User: What surface does the binder cover on this target, a Nudix hydrolase domain-containing protein from Candidatus Gottesmanbacteria?

The target: MDKNFKYCPRCRTRIIQINRGKELSCEKCGFYYYRNAAPTVAAILVNSKREILLVKRKFPPYKNYWDLPGGFVDDNENLEKALVREVREELNIILDSYGYIGSATDSYPYKGIIYKTIVAVYTSTIEDKITLGDDVVDYCFFPKNNFPNPQFAFPGLAKVVEKYINQNISP

The starting binder: GKEEEMEEILEEFKDKMNFYIRQLKFLLQELAEAIKSGNDEEAEDTLENIKMVLLVMEDTVEEFIDQMEEVLSQ

Computed backbone of the complex, before any changes:
Amino acid sequence: MDKNFKYCPRCRTRIIQINRGKELSCEKCGFYYYRNAAPTVAAILVNSKREILLVKRKFPPYKNYWDLPGGFVDDNENLEKALVREVREELNIILDSYGYIGSATDSYPYKGIIYKTIVAVYTSTIEDKITLGDDVVDYCFFPKNNFPNPQFAFPGLAKVVEKYINQNISP
Amino acid sequence: GKEEEMEEILEEFKDKMNFYIRQLKFLLQELAEAIKSGNDEEAEDTLENIKMVLLVMEDTVEEFIDQMEEVLSQ
Repeated sequence: MDKNFKYCPRCRTRIIQINRGKELSCEKCGFYYYRNAAPTVAAILVNSKREILLVKRKFPPYKNYWDLPGGFVDDNENLEKALVREVREELNIILDSYGYIGSATDSYPYKGIIYKTIVAVYTSTIEDKITLGDDVVDYCFFPKNNFPNPQFAFPGLAKVVEKYINQNISP
Repeated sequence: GKEEEMEEILEEFKDKMNFYIRQLKFLLQELAEAIKSGNDEEAEDTLENIKMVLLVMEDTVEEFIDQMEEVLSQ
């Protein structure tokens, strides 16, 4: 049972939790909600030296930790539109090509609540000049053999990056 | 099978917990540095990150137990 969902957000009566809290149902007004992992996107952007671009997080969770460029998918956009938008917002780069490489789940802690996320990860090569947006404090290109593991924010995302690195090392 | 599914759940749990344990060790080093330098803002930021890592570790344990109990009930 999830402690964070006591009342219907529509009519404020007590909410019923079904399927171990995966489903929220209101018997009074008919509100229903299936609690999915929130969709996010991330980009493995590599330069001509095949170094991976990481951005440093400006805000909690994991303030000052390294992350991939990316973010939550907004209403009325698909994964690819979200990817292009986030990279433009964070780096001032217009992505015109990219390839899907995999996904992962992570726990996103925010103000004492755990949100579940699923990240769709894409890769692309870039030569563009980087100009940081307001939500990022720094960036760095990391060689594949010097990935900043203890300072990287999310373990599920880190495993996708590790898989990417290992595939590109093979003869 | 059931045994193979449980082994996969256990391996995923171990990987996540090891990742979080390494984060905690690094955060404790950062906190020690902030204390030595008298940087109260960095100390507060680091404490918040420690709190968040502990929260996700607890959630990860709960998820692991739920997943194992579900398989065992089959």

Advisor: Two binder helices lie across a patch of aromatic rings and prolines edged with lysines. The first mainly covers the target's loop and helix from Pro150 to Lys159. The second covers its Pro60 to Lys63 loop and the strands from Ser107 to Lys116. All structures and binding verdicts here come from prediction, not measurement.

User: What do D15N and D59E do together?

Advisor: They are predicted to be tolerated, with no gain. Binder Asn15 loses the salt bridge to target Lys159, while the longer Glu59 keeps its contacts with target Ile114 and Lys116 and adds a hydrogen bond to Ser107. The starting design remains the parent sequence.

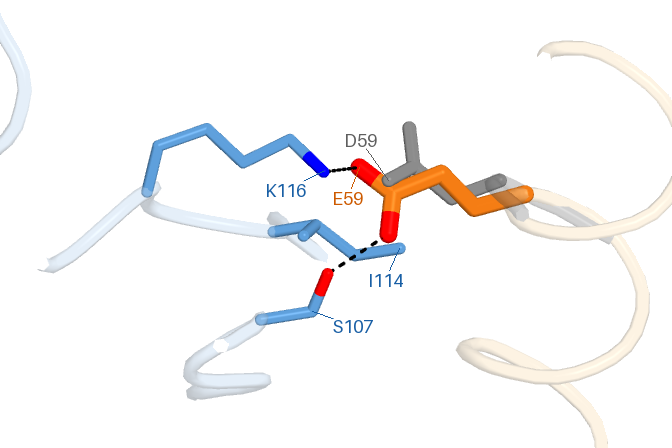
D59E beside target Ser107, Ile114 and Lys116, with the old side chain gray, the new one orange and the target blue. Dashes in these pictures mark polar contacts in a single prediction; the discussion ignores those that don't recur across predictions.

User: And N49L with M52L?

Advisor: The calculation is indifferent. Binder Leu49 trades a hydrogen bond to the target's Lys63 backbone for packing on Tyr65, and Leu52 shifts from target Pro60 toward Tyr62. Neither is kept.

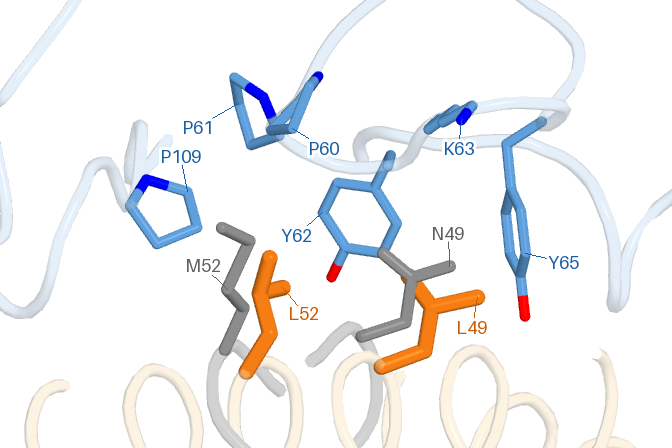
N49L and M52L near target Pro60, Pro61, Tyr62, Lys63, Tyr65 and Pro109.

User: How does D45E fare?

Advisor: It is an equivalent predicted binder and is set aside. The longer acid gives up the salt bridge to target Lys63 and hydrogen-bonds to Asn64, so that charge pair seems replaceable.

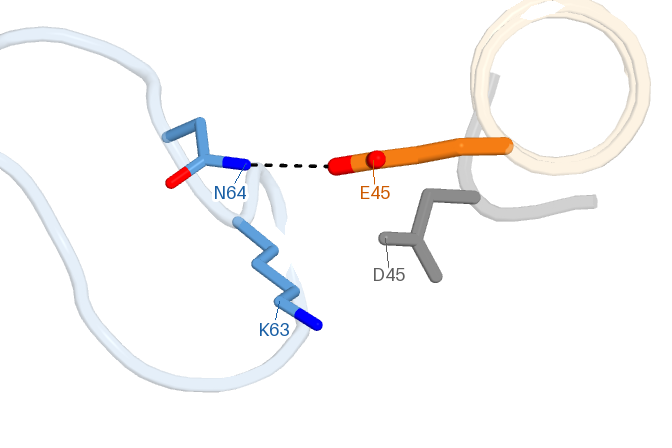
D45E with target Lys63 and Asn64.

User: What about K16R?

Advisor: This change is favored by the calculation. The binder's lysine only grazes target Thr105. Arginine hydrogen-bonds to that residue's backbone, forms a salt bridge with Asp106 and rests against Pro155. Its broad, flat guanidinium group probably engages several partners more readily than lysine's amine. This mutant becomes the parent sequence.

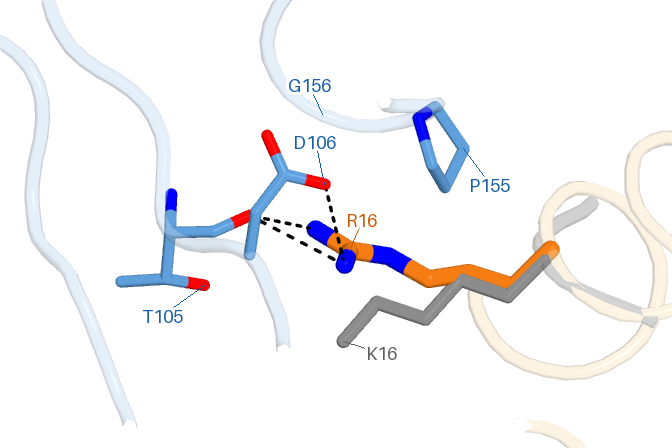
K16R near target Thr105, Asp106 and Pro155.

User: And Y20R?

Advisor: That mutant is a poorer predicted binder and is dropped. The arginine still lies on target Pro155 and adds hydrogen bonds to Tyr62 and the Ala153 backbone, while binder Gln23 loses touch with Tyr62. The contacts give no clear explanation, though an aromatic ring may suit the proline better than a charged group.

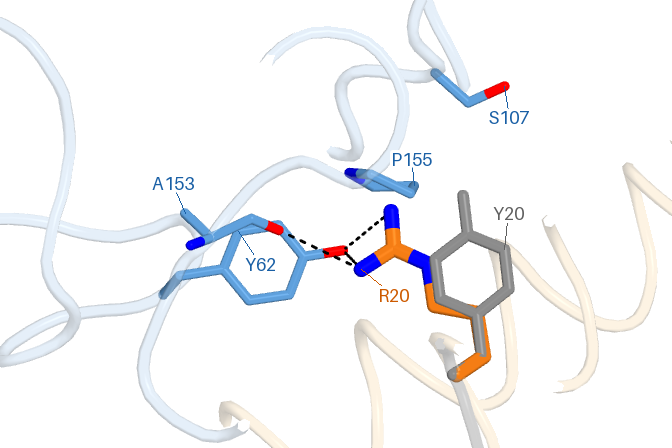
Y20R among target Tyr62, Ala153 and Pro155.

User: What happens with E63D?

Advisor: The prediction is essentially unchanged, as the shorter binder acid still pairs with target Lys116. The parent sequence stays.

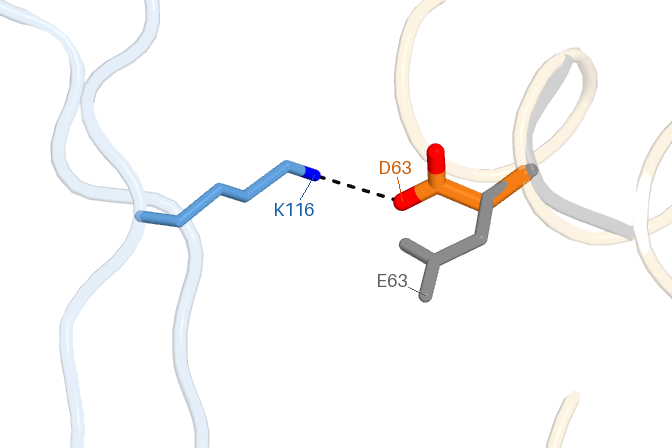
E63D opposite target Lys116.

User: And E12D plus D59W?

Advisor: The pair is predicted to be tolerated but is not kept. Binder Asp12 loses the salt bridge that Glu12 makes with target Lys159 in the parent sequence. Trp59 packs on target Ile114 but gives up the polar links to Ser107 and Lys116, which suggests these are dispensable.

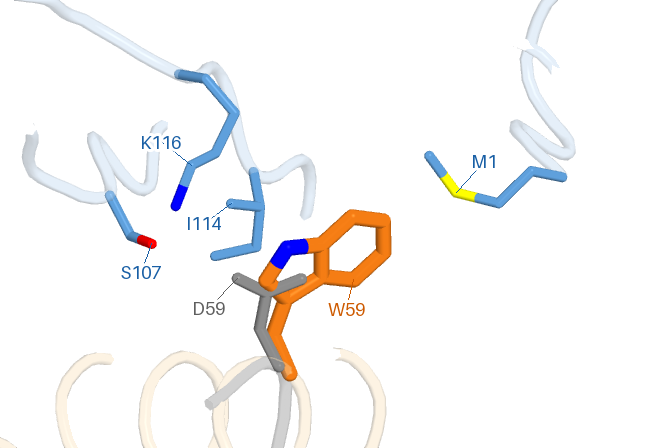
D59W by target Ser107, Ile114 and Lys116.

User: How is F26Q judged?

Advisor: As neutral, so it is left behind. Glutamine lies against target Pro150 and Gln151 as phenylalanine does, so this loop apparently needs no ring.

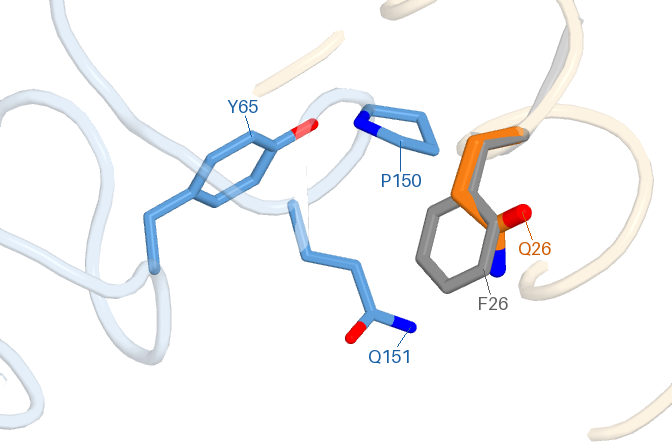
F26Q near target Tyr65, Pro150 and Gln151.

User: What of F26L with M52V?

Advisor: Predicted binding holds level, and the parent sequence stands. Binder Leu26 covers the same loop. Val52 exchanges target Pro60 for Tyr62 while keeping Pro61 and Pro109, and binder Val56 loses its packing on target Ser107 and Ile114.

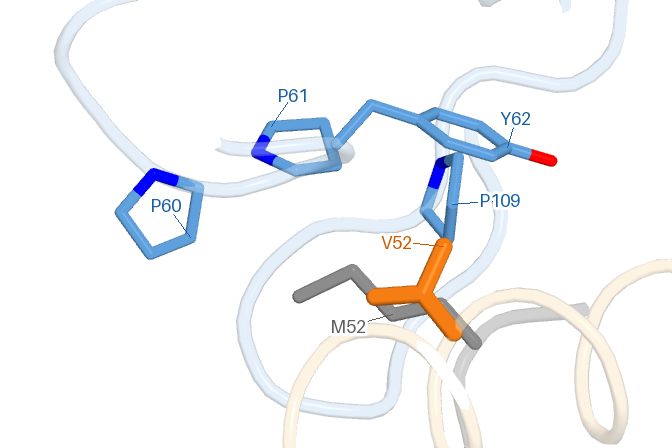
M52V among target Pro60, Pro61, Tyr62 and Pro109.

User: And L27M?

Advisor: It is predicted to be advantageous. The binder's leucine touches only target Tyr65, whereas methionine reaches Tyr62 too, plausibly because its flexible, sulfur-bearing chain fits well against aromatic rings. Binder Glu30 also gains a hydrogen bond to Tyr65, although Gln23 lets go of Tyr62. The parent sequence now carries K16R and L27M.

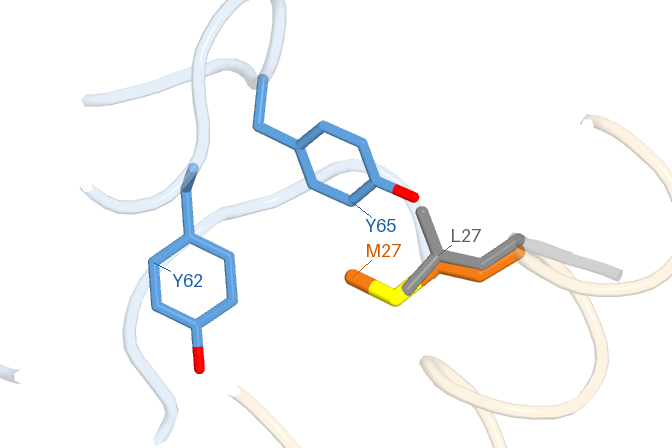
L27M with target Tyr62 and Tyr65.

User: What do F26W and D59T bring?

Advisor: No predicted difference, so neither is adopted. Binder Trp26 stays on target Pro150 and Gln151 but lacks the Tyr65 contact that Phe26 now has. Thr59 keeps target Ile114 and loses the Lys116 salt bridge.

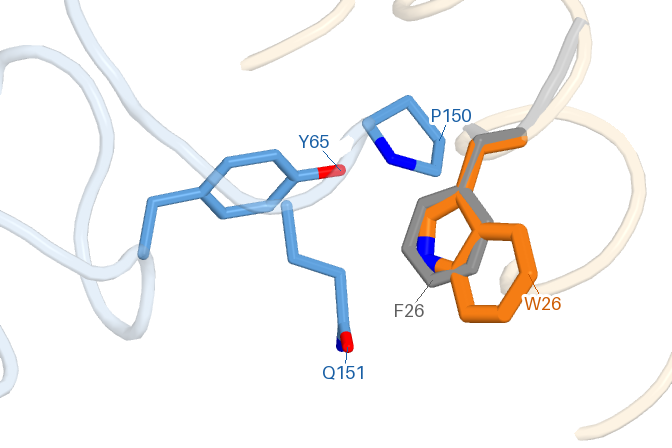
F26W beside target Tyr65, Pro150 and Gln151.

User: And V53A?

Advisor: The calculation neither favors nor disfavors it. Alanine hardly reaches target Tyr62, so the valine's packing there seems to add little. Valine stays.

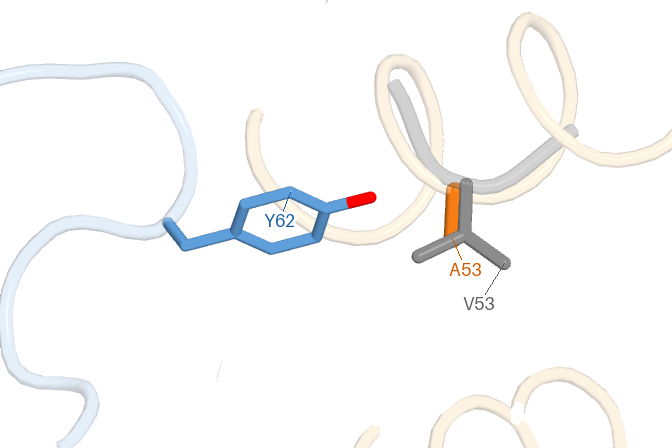
V53A next to target Tyr62.

User: How about L55M?

Advisor: It is predicted to be tolerated, without benefit. Methionine covers target Gly112 and Ile114 just as leucine does, and leucine is retained.

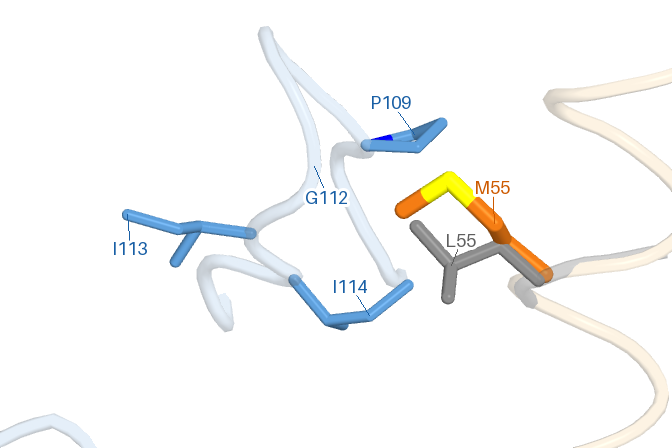
L55M by target Gly112, Ile113 and Ile114.

User: What comes of R16N with D59G?

Advisor: The combination is predicted to be damaging and is discarded. Binder Asn16 hydrogen-bonds to target Lys159 but abandons Thr105 and Pro155. Gly59 loses the Lys116 salt bridge and most contact with Ile114, and glycine tends to destabilize helices. Other mutants tolerate losing that bridge, so the missing arginine or the glycine itself is a likelier cause, but their effects cannot be separated.

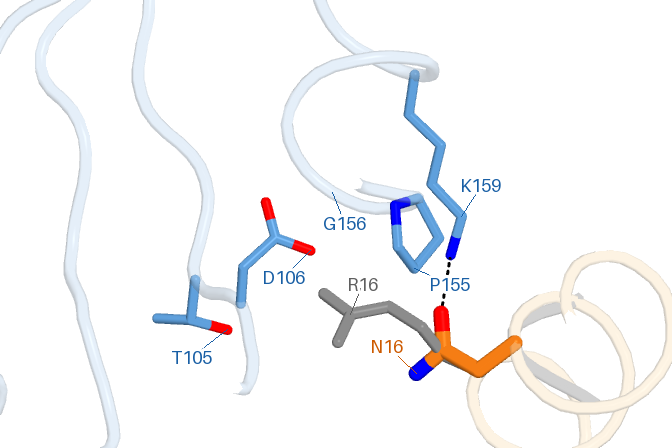
R16N near target Thr105, Asp106, Pro155 and Lys159.

User: And M52E with V56A?

Advisor: This mutant is a better predicted binder and becomes the parent sequence. Binder Glu52 packs on target Pro61, Tyr62 and Pro109 and hydrogen-bonds to the Tyr62 backbone, which methionine does not. Ala56 only brushes Ser107 and Ile114, where valine packs, while binder Leu55 gains target Ile113 and Asp59 bonds to Ser107. The backbone bond may help, or the smaller alanine may let the helix settle, but neither change is tested alone.

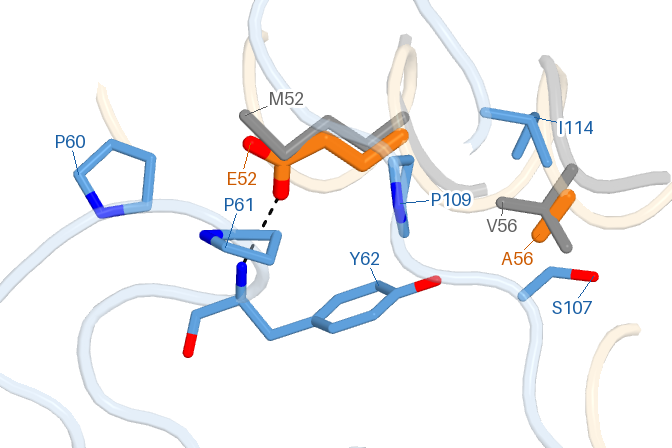
M52E and V56A among target Pro61, Tyr62, Ser107, Pro109 and Ile114.

User: Which design is best overall?

Advisor: The one with K16R, L27M, M52E and V56A. It is a far better predicted binder than the start, with a confidently modelled interface.

Its sequence: GKEEEMEEILEEFKDRMNFYIRQLKFMLQELAEAIKSGNDEEAEDTLENIKEVLLAMEDTVEEFIDQMEEVLSQ

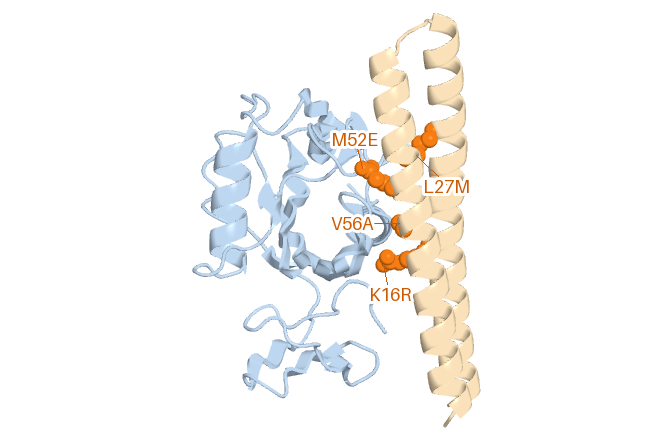
The final complex, with the target pale blue, the binder pale orange and side chains that differ from the start as orange spheres.

User: So what does this target want from a binder?

Advisor: On the first helix, the predictions favor arginine at 16 for target Thr105 and Asp106, tyrosine at 20 against Pro155, and methionine at 27 across Tyr62 and Tyr65. Binder Phe19 covers the target's Phe154 region and Gln23 bonds to the backbone of Phe152 and Ala153, though neither is varied.

On the second helix, they favor glutamate at 52, facing the target's Tyr62 backbone, together with a small residue at 56. Leucine or methionine at 55 suits target Ile114. Binder position 26 accepts varied side chains, and individual salt bridges to the target's lysines appear negotiable. The changes to avoid, by these predictions, are arginine at 20 and the pairing of asparagine at 16 with glycine at 59.